Nanobody design against a DUF86 domain-containing protein

The target, a DUF86 domain-containing protein, has this sequence: MYSQRAMGRVEIIRKKIEFINNIVDEKGSVTEALEDEQNARAAILMHLTVIAEQFDKLLHSGELDILSNFEKEDIKGSYELRNFIAHDYEGIDFYIVEEVINERLPIIYNGAIEALK

The starting nanobody, numbered sequentially like the target, has this sequence: QVQLVESVGGLVQPGDSLRLSCAASGPNFGTYNMAWFRQVPGKEREFVSHIDFTGRTKYADSVEGRFTISRDSAKRTVYLQMNTLAPEDTAAYYCAAARGIIGMPQRPEKYDSWGQGTLVTVSS

Co-folded model of the target and the binder:
């Protein structure tokens, strides 16, 4: 149904969410993971950046069919968060990052699974 | 926020199998982590098994290899297949749910929704 390139990008999204899930499991909570500035926080933010990059690539390549498995608000939010990580790290609101991890990543994960069926 | 209803338990003999189900009602079933706990009167709830929203499972040492947790998203149901039951498995079994990405899923305080419990008795 979808191109191999588009499928590969969604596969990366799925995998990075699983990595964040694993990091949180190791630290005991999202809050504790984000408090570990030296290791877990940096890893989580990098995975979120990679997720945003995949959405950006799908959007700019015109892969709108596979993107229909995701909410437009989540795609836009990923780009906004990446901009904070890249350009205004001190301005990152970690309460918002925690909300994204808790409330949005599972929804995005389910969209990725659906796309890859 | 999600409501959970366990299946009827039962009285079984050692070595028997029993399958519990837990029907979930409410939005966004696919984003929930689901777990089973059990409680013997006078003791705290004990972790039995967990399946997170990615499908990854965890088991208490005392049940690993004998019990299997699974979920059916279409039926909005989580299952606990209990094989090779022994008298020490006698307890009230509770289904539990938590949204989002959680760590330390064996801790009962991580879960915000609970079923009413169902009694499983394994005769001696």
């Amino acid at each position: 149904m979808y191109s191999q390139r588009a499928m590969g990008r969604v596969e990366i999204i799925r995998k990075k969410i699983e990595f964040i899930n694993n990091i949180v499991d190791e630290k005991g909570s999202v809050t504790e993971a984000l408090e570990d500035e030296q290791n877990a926080r940096a890893a989580i933010l990098m995975h979120l950046t990679v997720i945003a990059e995949q959405f950006d690539k799908l959007l700019h390549s015109g892969e709108l069919d596979i993107l229909s498995n995701f909410e437009k608000e989540d795609i836009k939010g990923s780009y906004e968060l990446r901009n904070f990580i890249a350009h205004d790290y001190e301005g990152i609101d970690f309460y918002i990052v925690e909300e994204v991890i808790n409330e949005r990543l599972p929804i995005i994960y389910n969209g990725a699974i659906e796309a890859l069926k | 926020q999600v409501q959970l209803v366990e299946s009827v338990g039962g009285l079984v003999q050692p070595g028997d199998s029993l399958r519990l189900s837990c029907a979930a009602s409410g939005p966004n079933f696919g984003t929930y982590n689901m777990a089973w706990f059990r409680q013997v009167p006078g003791k705290e709830r004990e972790f039995v098994s967990h399946i997170d929203f990615t499908g990854r499972t965890k088991y208490a040492d005392s049940v690993e290899g004998r019990f299997t947790i699974s979920r059916d998203s279409a039926k909005r149901t989580v299952y606990l297949q209990m094989n090779t039951l022994a008298p020490e498995d006698t307890a009230a079994y509770y289904c539990a749910a938590a949204r989002g990405i959680i760590g330390m899923p064996q801790r009962p305080e991580k879960y915000d929704s609970w079923g009413q419990g169902t009694l499983v008795t394994v005769s001696s």

All structures and binding outcomes here are computed predictions, and none comes from an experiment.

1. What happens when the binder takes T57->I in CDR2 together with M104->Q in CDR3? Predicted binding is improved. Position 57 makes no lasting contact with the target as either residue. Q104 rests against target G28, as the methionine did, and its backbone adds a hydrogen bond to target D25. That bond may help, but neither substitution is tested alone, so the credit cannot be assigned. Both are carried forward, and this variant becomes the current lead.

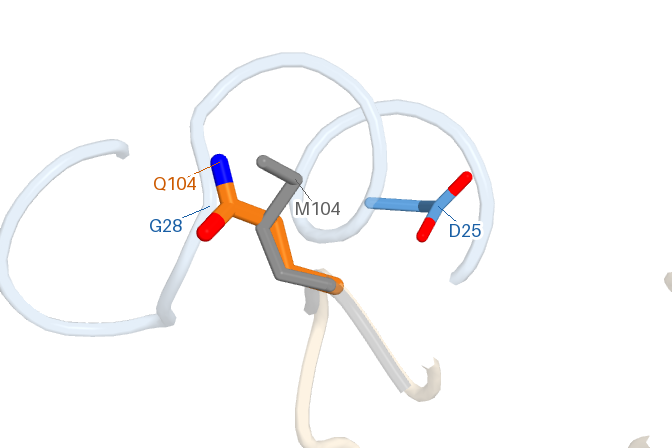
M104->Q beside target D25 and G28, with the old side chain in gray, the new one in orange and target residues in blue. Dashes in these pictures mark polar contacts in a single prediction; some don't hold up in repeat predictions, and the text doesn't count them.

2. How does the binder respond to G103->W in CDR3? Predicted affinity falls sharply. The glycine only grazes target V24, D25 and G28, and with tryptophan the binder has no reliable placement on the target. The loop may pass too close to fit a large ring, or may need glycine's backbone freedom. The current lead keeps G103.

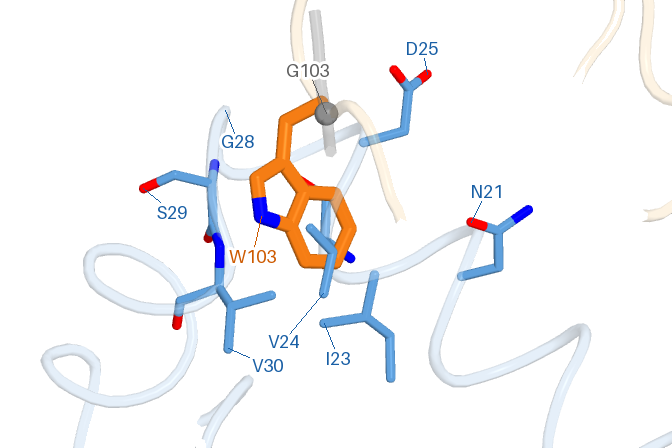
G103->W laid onto the earlier design's pose, near target V24, D25, G28 and S29.

3. What does T54->H do in the binder's CDR2? The modelled interaction gets much weaker. Threonine lies against target E18 and Y109, whereas the histidine variant cannot be positioned with confidence. A compact, branched side chain probably fits this spot better than an imidazole ring, and T54 stays.

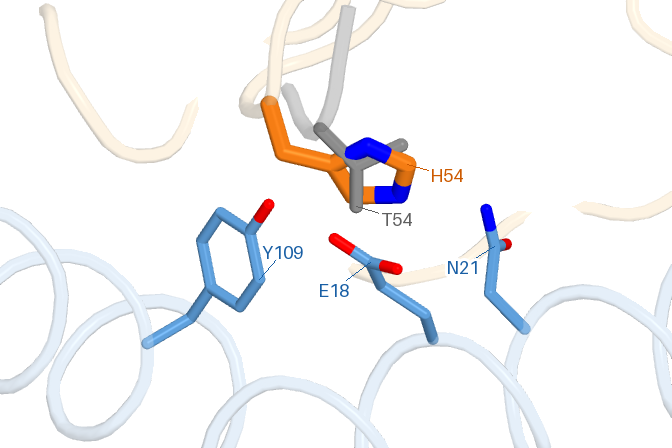
T54->H with target E18, N21 and Y109.

4. And R56->W, further along the same binder loop? It is predicted to impair binding severely. Arginine hydrogen-bonds to target N22 and lies along target D25, forming a salt bridge with it. Tryptophan has neither the positive charge nor the flexible reach, which plausibly explains why no dependable complex emerges. The current lead is unchanged.

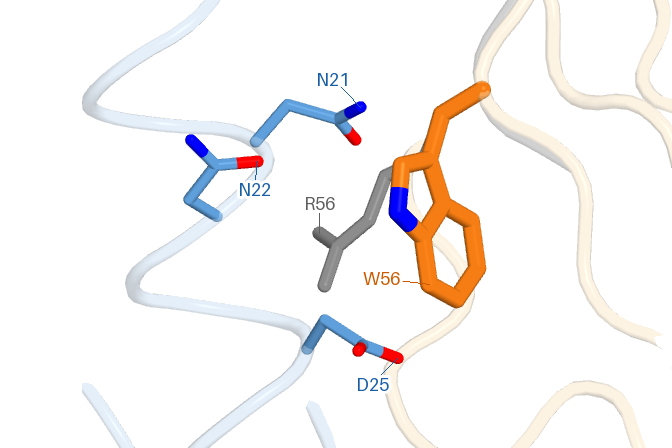
R56->W laid onto the earlier design's pose, near target N21, N22 and D25.

5. What comes of T31->W in the binder's CDR1? Predicted binding is greatly reduced. Threonine sits against both P106 and I107 of the target, while tryptophan keeps only I107. The patch is nonpolar, but a broad, rigid ring seems to be the wrong shape to cover it. The substitution is dropped.

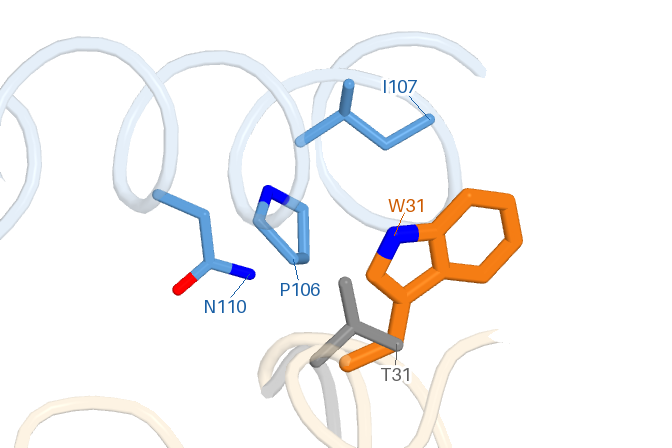
T31->W with target P106, I107 and N110.

6. How does I102->Y in the binder's CDR3 fare? Predicted affinity drops steeply. Isoleucine brushes target V24, G28 and S29, and tyrosine has similarly faint contact with target V24 and N102. Elsewhere, binder F53 picks up target I17, but the hydrogen bonds from binder Q104 to target D25 and from binder K110 to target G28 disappear. The ring may disturb how the rest of CDR3 sits. I102 is retained.

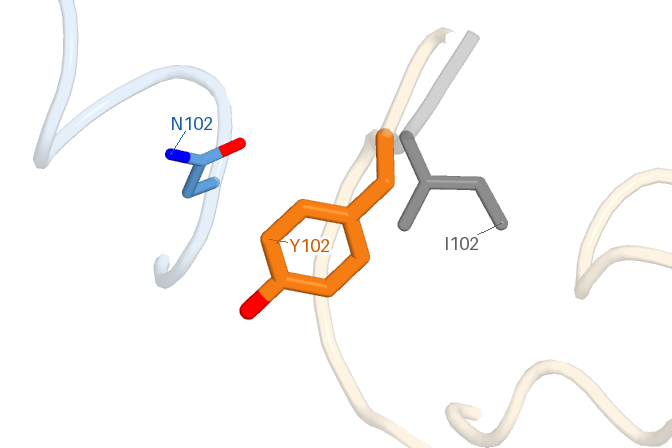
I102->Y next to target N102.

7. What is the effect of D52->Q in the binder's CDR2? The modelled interaction gets stronger. Aspartate hydrogen-bonds to target N21, and glutamine keeps that bond while also reaching target D25. Replacing a negative charge near D25 with a longer, neutral hydrogen-bond donor is a likely reason. The gain comes even though binder G30 loses its backbone hydrogen bond to target N110 and binder K58 loses its salt bridge with D25. Q52 joins the current lead.

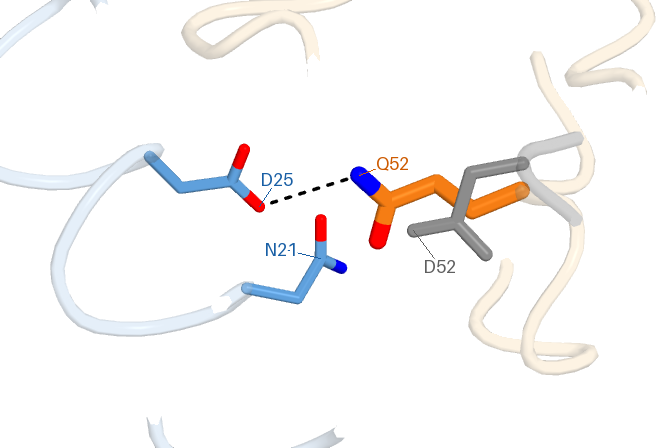
D52->Q with target N21 and D25.

8. What about T31->L in the binder's CDR1? This substitution is predicted to improve binding. Leucine keeps threonine's contacts with target P106 and I107 and extends to target N110. Binder R99 also gains hydrogen bonds to the backbone of target N102 and E103. A medium-sized, flexible hydrophobic side chain apparently follows this helix surface in a way the tryptophan did not. The variant becomes the current lead.

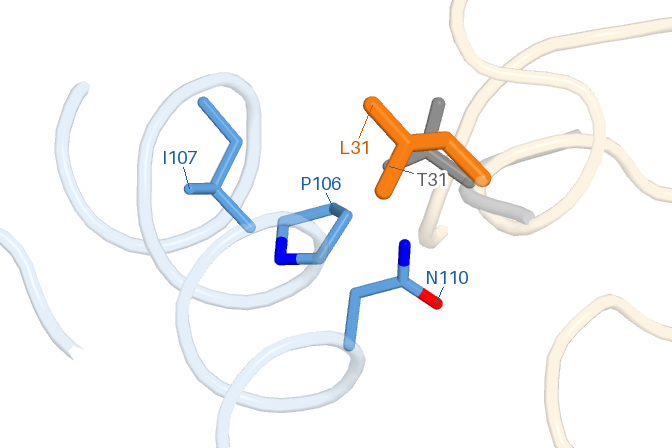
T31->L with target P106, I107 and N110.

9. What follows from R99->F in the binder's CDR3? Predicted affinity falls a long way. Arginine forms a salt bridge with target E103 and hydrogen bonds to the backbone of target N102 and E103. Phenylalanine can do neither and hardly meets those residues. The binder shifts on the target, and its Q52 loses the bond to target D25, suggesting that the arginine helps anchor the whole pose. R99 stays.

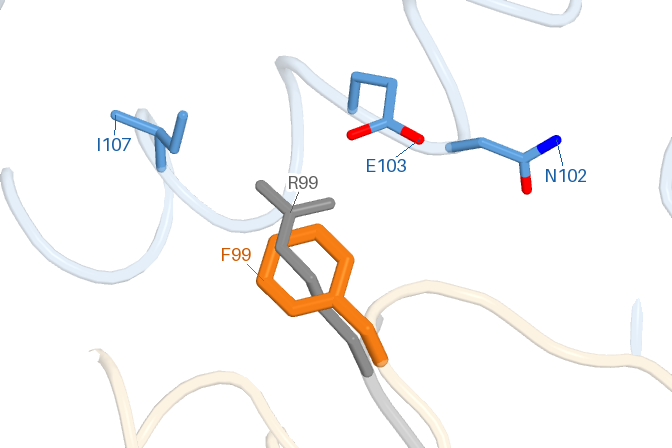
R99->F with target N102, E103 and I107.

10. How does the binder do with Q52->N and G103->S together? Predicted binding is much reduced, and the model settles on no trustworthy arrangement. In the current lead, Q52 bonds to target N21 and D25, while G103 skims target V24, D25, G28 and S29. The shorter asparagine may fall short of D25, and even serine may crowd the CDR3 loop. Either or both could be responsible, and neither is kept.

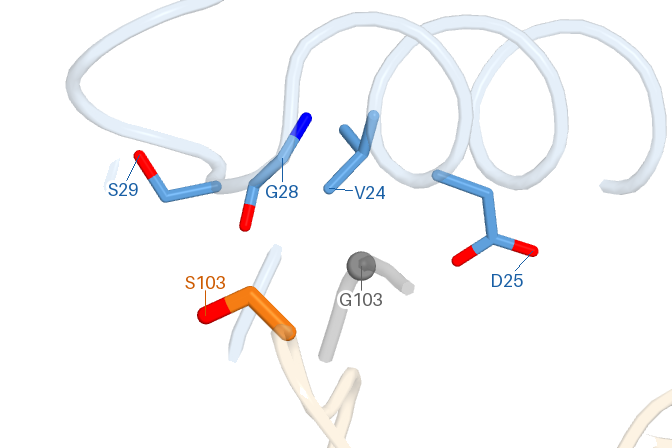
G103->S with target V24, D25, G28 and S29.

11. What does the binder's T54->E bring? The modelled interaction weakens greatly. In the current lead, T54 nestles against target E18 and Y109, and its backbone hydrogen-bonds to Y109. With glutamate, the binder's position becomes uncertain. Repulsion from E18 could contribute, but histidine's similar result points more generally to a poor fit for longer side chains. The threonine remains.

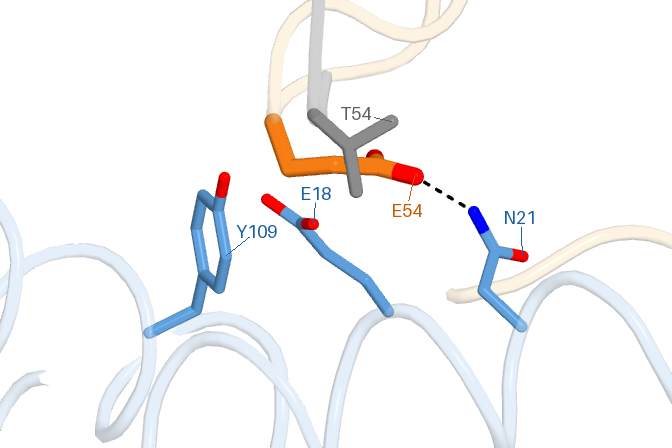
T54->E with target E18, N21 and Y109.

12. What happens with the neighbouring binder substitutions G100->N and I101->S? The pair is predicted to impair binding heavily, leaving no convincing bound position. G100 has only glancing contact with target P106, but the binder's I101 fits against target N21, V24, I101 and L105. Serine would give up much of that largely hydrophobic packing, and asparagine could strain the loop. Their effects cannot be separated here, and both are discarded.

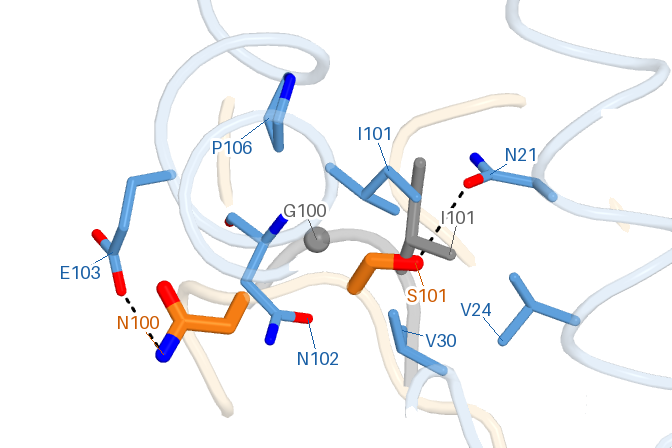
I101->S and G100->N with target N21, V24, I101 and P106.

13. And the binder's G100->L on its own? Predicted affinity again falls sharply. Glycine's light touch on target P106 gives way to a complex that cannot be modelled reliably. So small a contact does not explain the loss, but the loop may need glycine's flexibility or small size. This also means the previous result cannot simply be blamed on I101->S. G100 is kept.

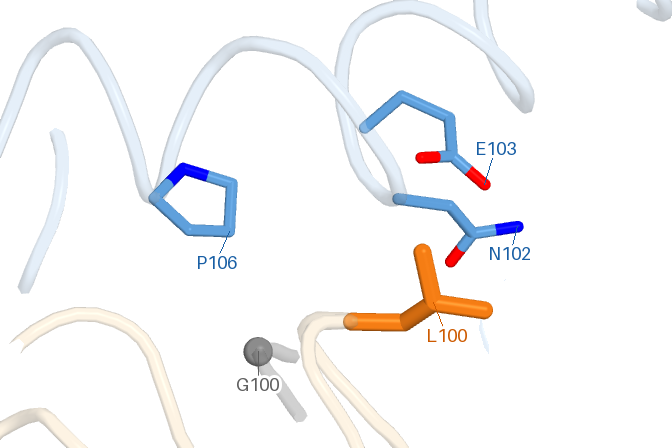
G100->L with target N102, E103 and P106.

14. What is the result of K110->L in the binder's CDR3? Predicted binding is strongly reduced. Lysine hydrogen-bonds to the backbone of target G28, in a loop just past a helix. Leucine's side chain cannot donate that bond, and the variant finds no well-defined place on the target. A long, polar side chain appears to suit this exposed backbone, so the current lead keeps K110.

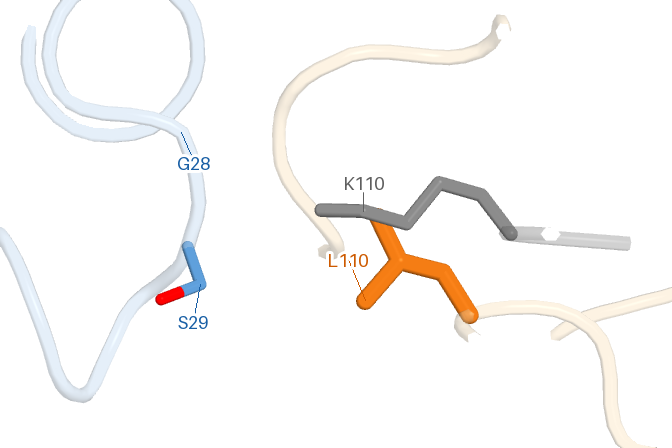
K110->L with target G28 and S29.

15. How does T54->P play out in the binder? The modelled interaction gets far weaker, with no credible docking to replace threonine's packing on target E18 and Y109 and its backbone bond to Y109. Proline is compact, but it lacks a hydroxyl and constrains the backbone. Taken with histidine and glutamate, this suggests that the site depends on both threonine's shape and the loop conformation it allows. The substitution is set aside.

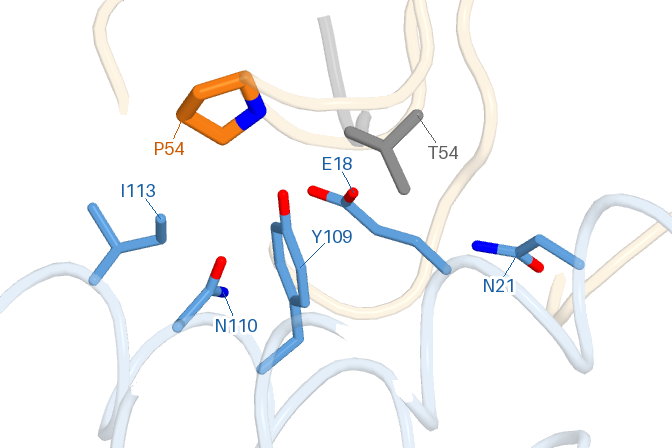
T54->P with target E18, N21, Y109 and N110.

16. What does G103->D do in the binder's CDR3? It is predicted to impair binding markedly. Glycine lies lightly over target V24, D25, G28 and S29, while the aspartate variant yields no clear binding mode. A negative charge near D25 may be unwelcome, but every variant that replaces this glycine does badly, so limited room or backbone strain is the broader inference. G103 remains.

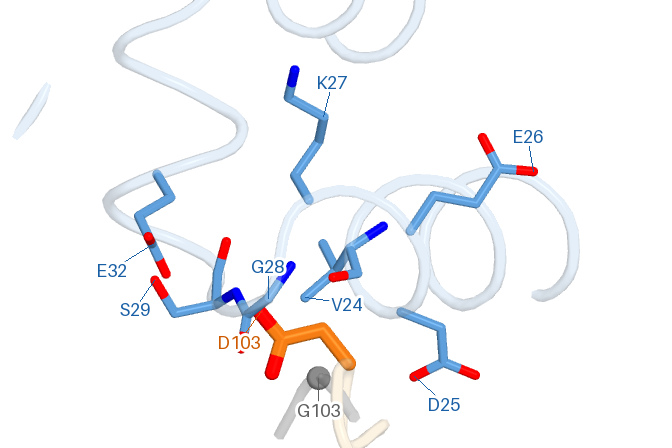
G103->D laid onto the earlier design's pose, near target V24, D25, G28 and S29.

17. What comes of pairing G30->A in the binder's CDR1 with F53->G in its CDR2? Predicted affinity falls substantially. Position 30 trades a faint contact with target N110 for one with target P106. F53 presses against target P106 and Y109, which glycine scarcely reaches. Binder L31 gains target E103 but loses N110, binder T54 exchanges target E18 for I17 and a hydrogen bond to N21, and binder Q52 loses its bond to target D25. Removing the aromatic ring may let the interface rearrange, though neither substitution is isolated. Neither is carried forward.

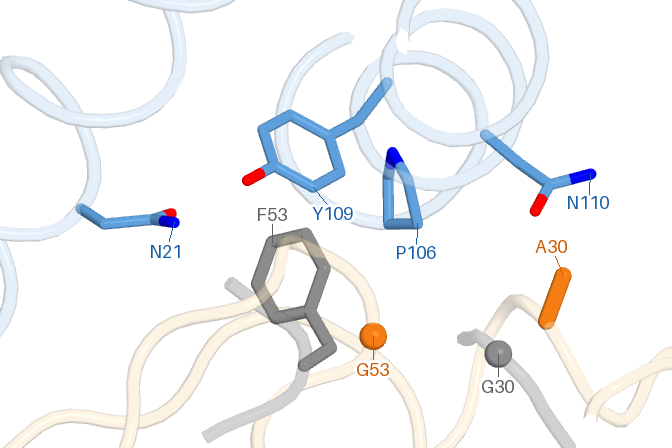
F53->G and G30->A with target N21, P106, Y109 and N110.

The best design overall is variant 8, which carries T31->L, D52->Q, T57->I and M104->Q. Its predicted binding is far better than that of the starting nanobody, and its interface is modelled with confidence.

Its sequence is: QVQLVESVGGLVQPGDSLRLSCAASGPNFGLYNMAWFRQVPGKEREFVSHIQFTGRIKYADSVEGRFTISRDSAKRTVYLQMNTLAPEDTAAYYCAAARGIIGQPQRPEKYDSWGQGTLVTVSS

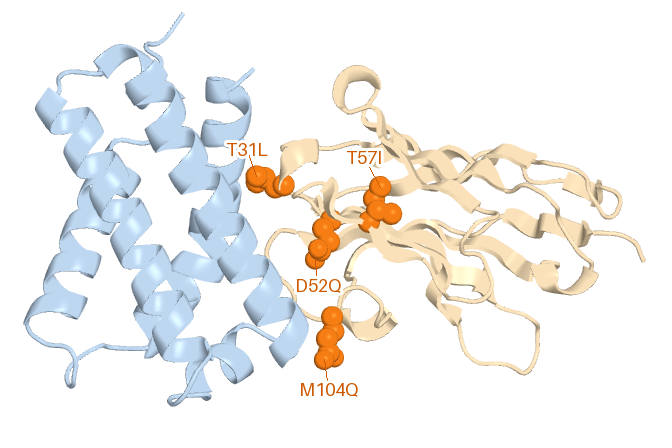
The final complex, with the target in pale blue, the binder in pale orange and the side chains that differ from the start as orange spheres.

On this target, the predictions favor closely fitting hydrophobic side chains supported by well-placed hydrogen-bond donors. Binder L31 covers target P106, I107 and N110, the aromatic F53 meets target P106 and Y109, and the binder's aliphatic I101 lies against target N21, V24, I101 and L105. The small, branched T54 suits target E18 and Y109. The acidic residues appear to want positive or neutral polar partners: binder R56 and Q52 engage target D25 along with N22 and N21 respectively, and binder R99 holds target E103 and the nearby backbone. At target G28, binder K110 supplies a hydrogen bond and Q104 adds packing.

The predictions also favor leaving glycine at binder positions 100 and 103 and isoleucine at 102, despite their slight contacts. They argue against tryptophan at 31, against histidine, glutamate or proline at 54, and against exchanging the charged R56, R99 or K110 for hydrophobic residues.